# Fitting a minibinder to a secreted Bacteroidota protein

The surface our binder covers is a stretch of beta strands and adjoining loops, where hydrophobic side chains lie among charged ones. It belongs to a secreted protein from Bacteroidota, possibly a single domain of it. The starting binder, 67 residues long, also touches the target's N-terminal segment.

Target sequence: MKTLLLLLALAASSATPLLAQTAPSAWTDPRRVLPDKLRQVPVGLTLWHTPNPNFPEPNPEQPGGYVWKHSTMLRSEVGKLTIVECGSFIWYDATGWKQNLTQTPAEFAELFQCPGGRLRPGRTYTFAKNYRFADNARQLYGGDALWYILARDQAGRLYKGLGLLETEATPR

Starting binder: MKITYIPESNVLFIPMDESEIPAAIEELRRMIDEGELEGARYVLILLSDDTIAPPIYEDFRRELEAA

Computed backbone of the complex, before any changes:
Amino acid sequence: MKTLLLLLALAASSATPLLAQTAPSAWTDPRRVLPDKLRQVPVGLTLWHTPNPNFPEPNPEQPGGYVWKHSTMLRSEVGKLTIVECGSFIWYDATGWKQNLTQTPAEFAELFQCPGGRLRPGRTYTFAKNYRFADNARQLYGGDALWYILARDQAGRLYKGLGLLETEATPR
Amino acid sequence: MKITYIPESNVLFIPMDESEIPAAIEELRRMIDEGELEGARYVLILLSDDTIAPPIYEDFRRELEAA
């Protein structure tokens, strides 16, 4: 029962009043609603990252700077799709999801080596050097990075893929 | 409801609506018992109202075992 209530704090209005709730923290906020562009879009892609969690390391090309090195992969689960947009949001605190980056179809095609942004059914596309940079140690923030992709099928139906990446603040 | 575990990412993805929670809990217990979630650290729960629950797999697993 407690596990069910904790897992579903976002639907607590339908639960019996068994326990008084404490004020939510950034990690338990029941109102973590997706940004508008991702709402009411069916899931039709698998999107994932490695390594996860992801640790920063000194950036050899920028003294005092850091880099998070990871790869991002995706696959259509619903057939042929043409990408509309790819990007990420970060959840730092209860003020909500903050847009981190956005990639156009042309940028996606180059980064994921996906000519025309056209996804073949079931094929994995990889952005091998999906790196995040910090100019200095004061920019070493950790947080949930929610990556997304939006894509359309030949009938114009929009689908989404979501992937979660934990970025650590402590260098390795 | 389709629970997907992606080992390369250590993420357990659970898109579901509120009515599917009991079934999801039962399936998660089965997956844990059968060793299918070894290495999981994060849970991405996407509810039908487009809300994403916090990624707290260790707390989530502990609550499942207690229930």
């Amino acid at each position: 029962m407690k596990t069910l209530l904790l897992l579903l704090a976002l639907a607590a209005s339908s639960a019996t009043p068994l326990l008084a709730q404490t004020a939510p923290s950034a990690w338990t906020d029941p109102r973590r609603v997706l940004p508008d562009k991702l709402r009411q879009v069916p899931v039709g892609l698998t999107l994932w990252h490695t390594p996860n969690p992801n640790f920063p390391e000194p950036n050899p090309e920028q003294p005092g700077g850091y880099v998070w090195k990871h790869s991002t992969m995706l696959r259509s689960e619903v057939g042929k799709l043409t990408i509309v947009e790819c990007g990420s949001f970060i959840w730092y605190d209860a003020t909500g999801w903050k847009q981190n980056l956005t990639q156009t179809p042309a940028e996606f095609a180059e980064l994921f080596q996906c000519p025309g942004g056209r996804l073949r059914p079931g094929r994995t596309y990889t952005f091998a050097k999906n790196y995040r940079f910090a100019d200095n140690a004061r920019q070493l923030y950790g947080g949930d990075a929610l990556w997304y992709i939006l894509a359309r099928d030949q009938a114009g139906r929009l689908y989404k893929g979501l992937g979660l990446l934990e970025t650590e603040a402590t260098p390795r | 409801m389709k629970i997907t575990y992606i080992p390369e990412s250590n993420v357990l993805f659970i898109p579901m609506d509120e009515s599917e929670i009991p079934a999801a809990i039962e399936e998660l217990r089965r997956m844990i018992d059968e060793g299918e979630l070894e290495g999981a650290r994060y849970v991405l729960i996407l509810l039908s109202d487009d809300t994403i629950a916090p990624p707290i797999y260790e707390d989530f697993r502990r609550e499942l075992e207690a229930a």

Every structure and binding effect here comes from computation rather than measurement. Each variant mutates the best design so far and is compared with it, and only improvements are carried forward.

## The binder's strands

Q: Would Tyr42→Arg, in the binder's second strand, hurt how it sticks to the target?

A: Yes, it's predicted to hurt badly. The tyrosine rests against target Asn52 and Glu166 and hydrogen-bonds to the glutamate. Arginine might seem a natural partner for that acid, yet the variant has no reliable docking position. In this design, the tyrosine may be a needed anchor.

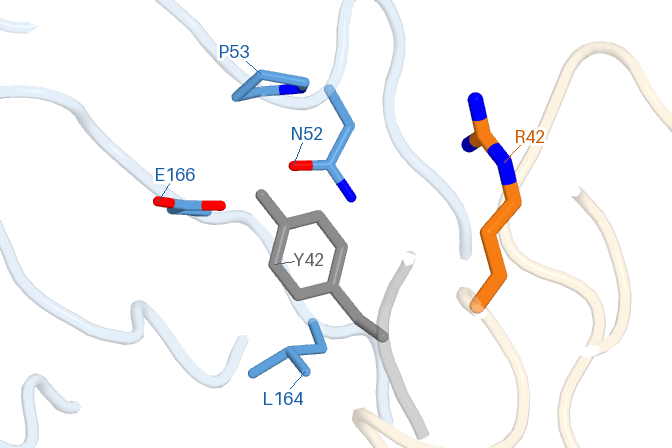
Tyr42→Arg laid onto the earlier pose, with the old side chain gray, the new one orange, and target Asn52, Pro53, Leu164 and Glu166 blue. These views use one predicted model apiece and draw its polar contacts as dashes; the description keeps to bonds found in a majority of the models.

Q: What happens to binding in the Phe13→Ile variant?

A: It likely goes down. This first-strand phenylalanine lies against target Val43, and with isoleucine the binder's placement becomes uncertain. Both are hydrophobic, so the ring's reach or shape may matter.

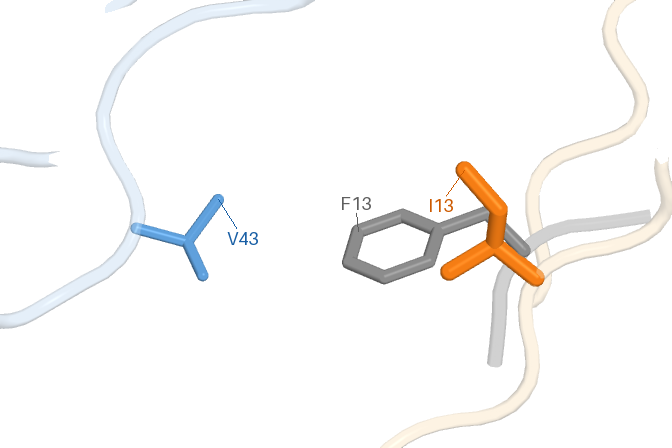
Phe13→Ile laid onto the earlier pose, beside target Val43.

Q: What's the binding verdict on Ile45→Met?

A: Unfavorable: much weaker predicted binding. Ile45, in the second strand, has no consistent target contact, so contacts don't explain why the variant fails to dock convincingly. Perhaps the beta-branched isoleucine supports the binder's own fold.

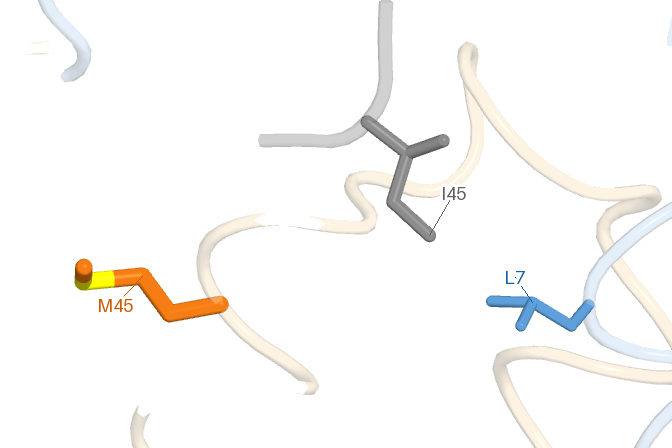
Ile45→Met laid onto the earlier pose, with target Leu7.

Q: If you tried Tyr42→Arg with Ala53→Val, what would you anticipate?

A: A decline in predicted binding. The tyrosine's hydrogen bond to target Glu166 is again removed, while Ala53, in the third strand, only grazes target Arg32. No dependable pose emerges to show what valine does.

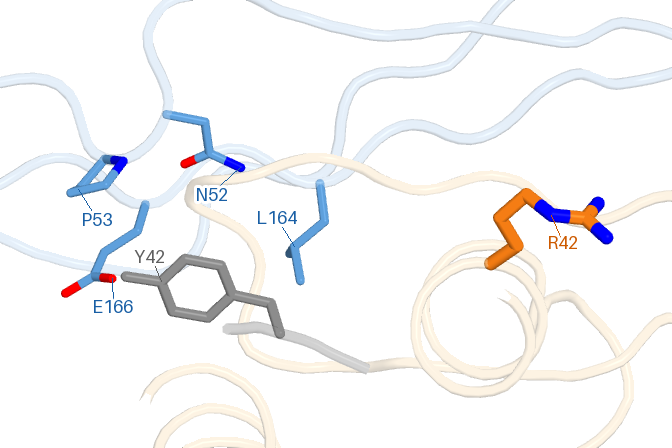
Tyr42→Arg from this pair, laid onto the earlier pose near target Asn52 and Glu166.

Q: Would Leu47→Tyr be preferred over the best design so far?

A: Yes, it's predicted to bind far better, and it is carried forward. The second-strand leucine merely brushes target Leu10. Tyrosine hydrogen-bonds to the backbone of target Trp27 and leans on Arg31, suggesting that a ring with a polar tip suits this loop.

The binder also shifts. Its Glu18 and Asp49 gain salt bridges to target Arg31, and its Thr51 settles against that arginine. Some contacts are lost, including binder Tyr42's hydrogen bond to target Glu166.

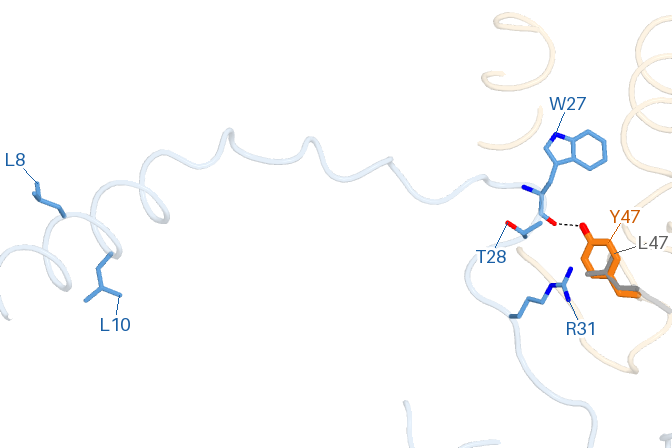
Leu47→Tyr with target Leu10, Trp27 and Arg31.

## The binder's helices and the region around its third strand

Q: Would Tyr42→Arg together with Pro54→Ile hurt binding?

A: Yes, it's predicted to hurt greatly. Binder Tyr42 now lies against target Asn52, Pro53 and Glu166, while Pro54, in a binder loop, skims target Asp29 and Pro30. The variant cannot be placed reliably, and this pair alone cannot tell us which mutation is responsible.

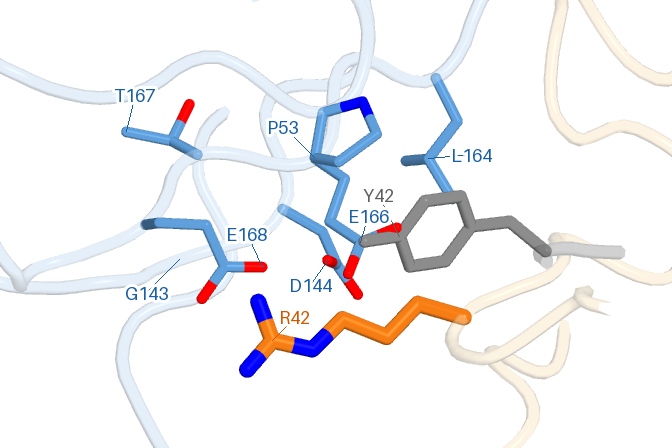
Tyr42→Arg with target Pro53, Asp144, Leu164 and Glu166.

Q: What happens to binding with Pro54→Ile alone?

A: It likely drops sharply, again without a trustworthy pose. This mutation could therefore account for the previous result. Proline's light contacts explain little, but its ring restricts the backbone and may hold the loop in shape.

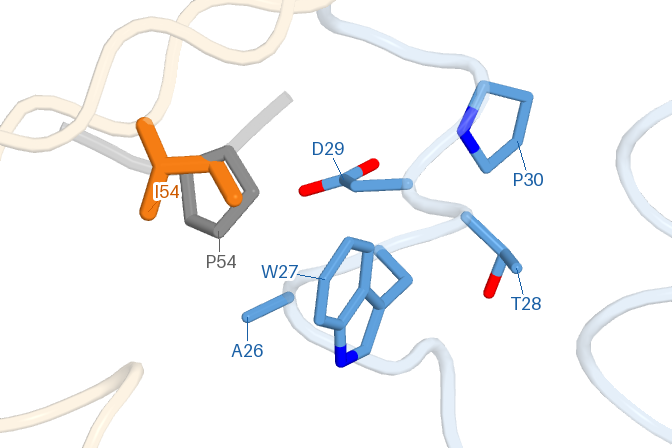
Pro54→Ile near target Trp27, Asp29 and Pro30.

Q: What's the verdict on Ile21→Phe with Phe60→Asp, one in each binder helix?

A: Unfavorable: far weaker computed binding. Position 21 touches target Trp27 before and after, but aspartate loses Phe60's contacts with target Ala26 and Trp27. The binder moves, and its residues 8 to 10 lose hydrogen bonds. A charge may be unwelcome on this hydrophobic patch, though the bulkier residue at 21 could also contribute.

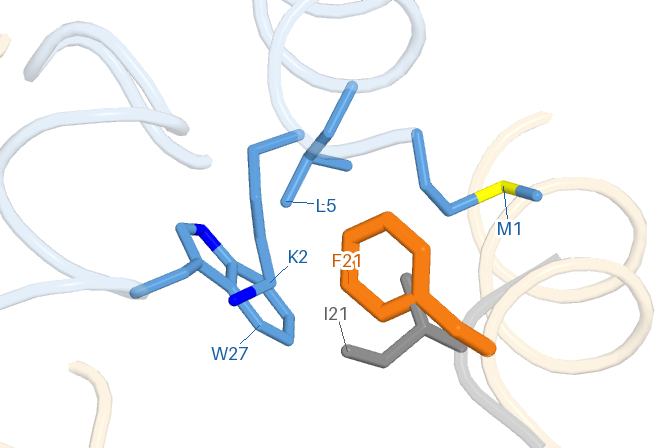
Ile21→Phe near target Leu5 and Trp27, with the old binder laid onto the new pose.

Q: If you tried Phe60→Val, what would you anticipate?

A: A predicted improvement, and it is kept. Valine gives up target Ala26 but stays against Trp27. Elsewhere, binder Ile52 gains contact with target Leu146, and binder Pro54 with target Arg32. A smaller side chain that remains hydrophobic may let the surfaces fit more closely.

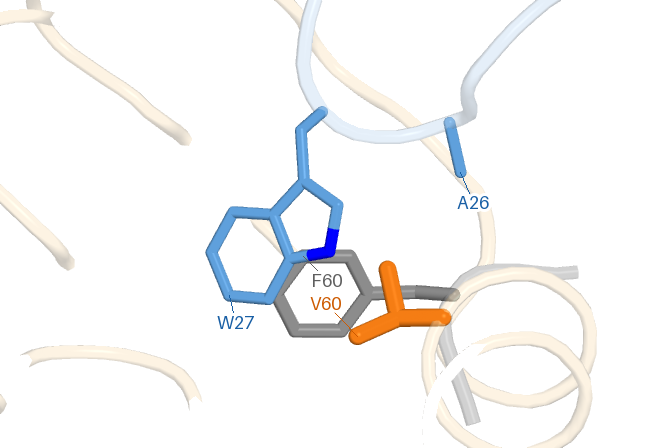
Phe60→Val beside target Ala26 and Trp27.

Q: Would Ile52→Tyr with Pro54→Asn be preferred over the best design so far?

A: No, the existing design is expected to bind far better. Binder Ile52 pairs its backbone with target Arg32 and nestles among target Leu34, Trp97 and Leu146. Tyrosine makes only glancing contacts, while the asparagine trades target Arg32 for Leu164 in a shifted pose. Tyrosine may be too large here, but losing the proline could be enough by itself.

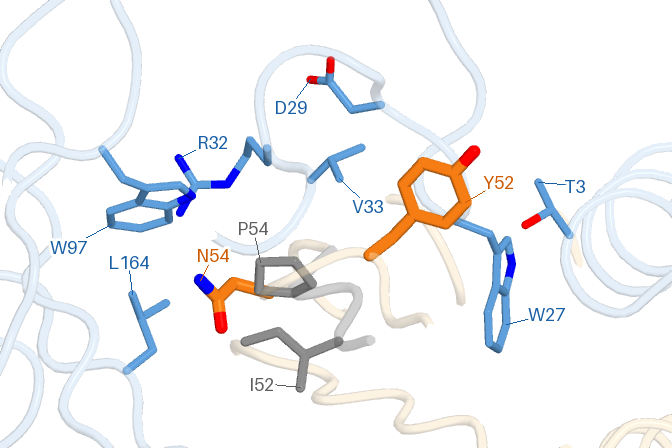
Ile52→Tyr and Pro54→Asn with target Arg32, Trp97 and Leu164, the old binder laid onto the new pose.

## The binder's loops and neighboring strands

Q: Would Asn10→Phe hurt how the binder sticks?

A: Yes, a large loss is predicted. This loop asparagine hydrogen-bonds to the backbone of target Asn52, which a phenylalanine side chain cannot do. The ring finds no lasting contact, the pose shifts, and binder Glu8 loses its hydrogen bonds to target Trp48 and Thr50. The asparagine probably helps position the whole loop.

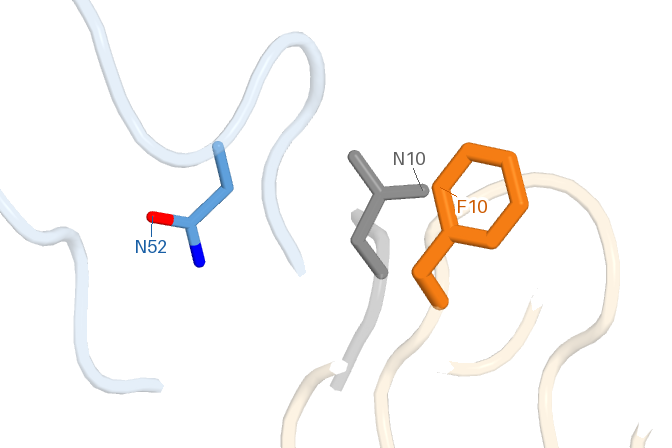
Asn10→Phe beside target Asn52.

Q: What happens to binding in the Leu46→Phe variant?

A: It likely falls steeply. This second-strand leucine sits against target Leu162, and with phenylalanine no convincing complex forms in the model. The space may not accommodate a wider, rigid ring.

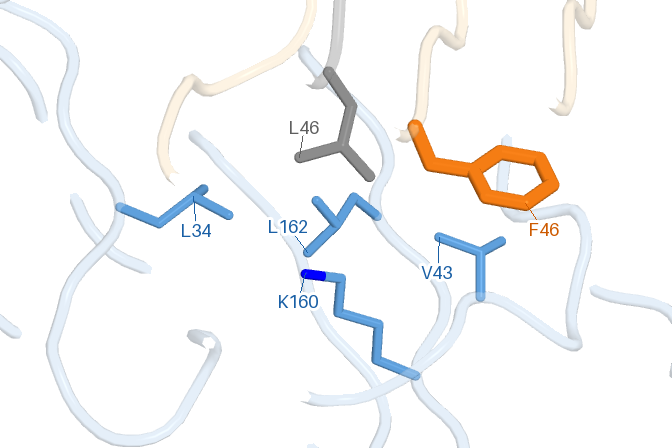
Leu46→Phe among target Leu34, Val43, Lys160 and Leu162.

Q: What's the binding verdict on Glu8→Asp?

A: Indifferent: no real change is predicted, so Glu8 stays. The shorter loop residue loses both its hydrogen bond and its packing with target Trp48, but its backbone still bonds to target Thr50. Those side-chain contacts seem dispensable.

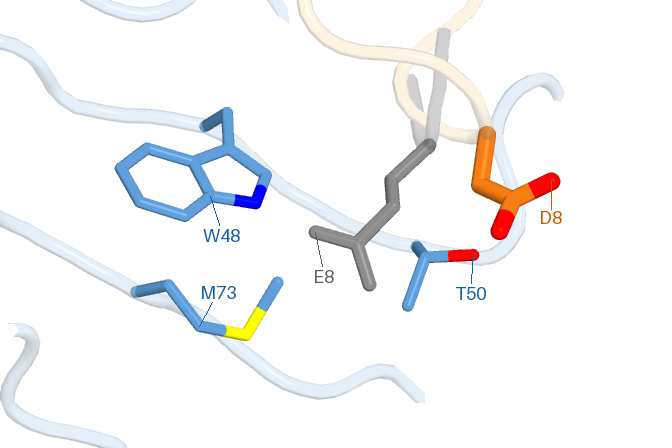
Glu8→Asp with target Trp48, Thr50 and Met73.

Q: If you tried Asp49→Leu, what would you anticipate?

A: A large decline in modelled binding. This loop aspartate forms a salt bridge with target Arg31. Leucine is similar in shape but uncharged, and the variant's docking is uncertain, which suggests that the charge pair matters.

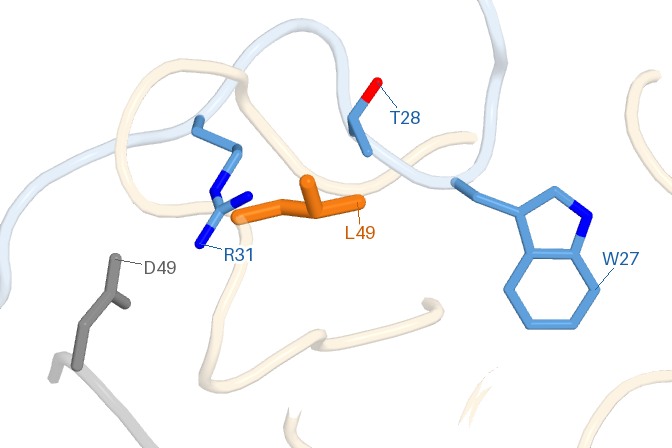
Asp49→Leu laid onto the earlier pose, near target Trp27, Thr28 and Arg31.

Q: Would Tyr42→Arg with Leu64→Val be preferred over the best design so far?

A: Yes, it's predicted to bind better, and both mutations are kept. Arginine exchanges the tyrosine's contacts for a salt bridge with target Asp144 and packing against Leu164. In the second helix, position 64 only grazes target Trp27 either way, but binder Glu63 now touches and hydrogen-bonds to that tryptophan.

Neither mutation is tested alone in this design, so neither gets sole credit. Tyrosine may be easier to replace than at the start, since its hydrogen bond to target Glu166 is already gone.

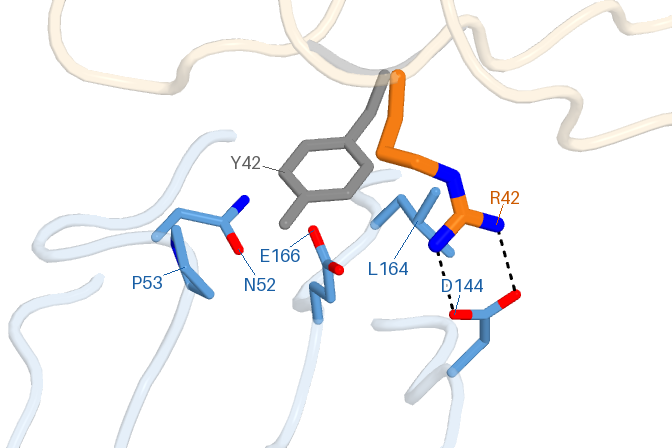
Tyr42→Arg with target Asn52, Asp144, Leu164 and Glu166.

Q: Would Ala53→Pro hurt binding?

A: Yes, it's predicted to hurt severely. The alanine only skims target Trp27 and Pro30, yet the variant has no settled pose. Proline lacks a backbone NH and may distort the third strand, just where binder Ile52 pairs with target Arg32.

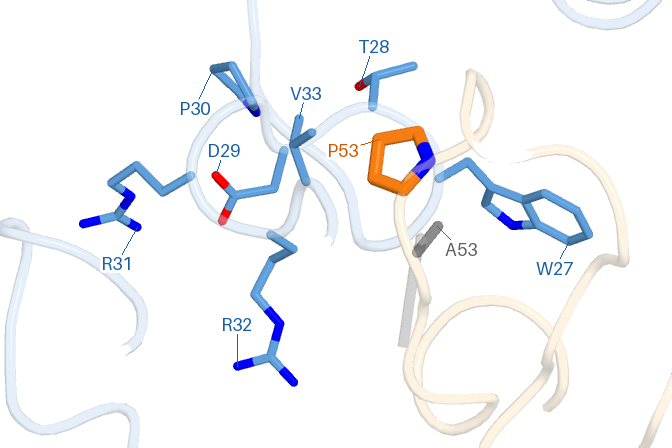
Ala53→Pro near target Trp27, Pro30 and Arg32.

## The whole interface

The best design overall carries Tyr42→Arg, Leu47→Tyr, Phe60→Val and Leu64→Val. Its interface is modelled with confidence, and it is predicted to bind far better than the start.

Final binder: MKITYIPESNVLFIPMDESEIPAAIEELRRMIDEGELEGARRVLILYSDDTIAPPIYEDVRREVEAA

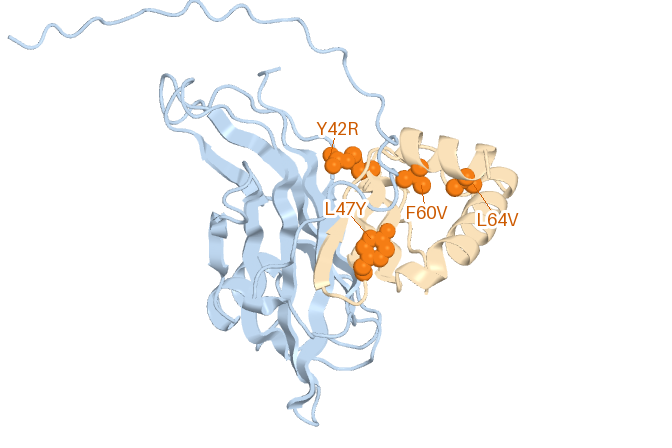
The final complex, target pale blue and binder pale orange, with side chains that differ from the start as orange spheres.

So what does this target want? The predictions favor a binder that grips the target loop holding Trp27 and Arg31, with tyrosine at binder position 47, an acid at 49 and a compact hydrophobic residue at 60. On the target's neighboring hydrophobic surface, they favor keeping binder Phe13, Leu46 and Ile52, with the backbones of binder residues 50 and 52 paired to the target. At the edge, binder Asn10 supplies a hydrogen bond, while either acid serves at 8. Arginine at 42 can reach target Asp144, but is favored only alongside the other retained mutations.

The predictions argue against phenylalanine at 10 or 46, against removing the charge at 49, and against changes that may disturb the binder's shape: methionine at 45, proline at 53, or the loss of proline at 54.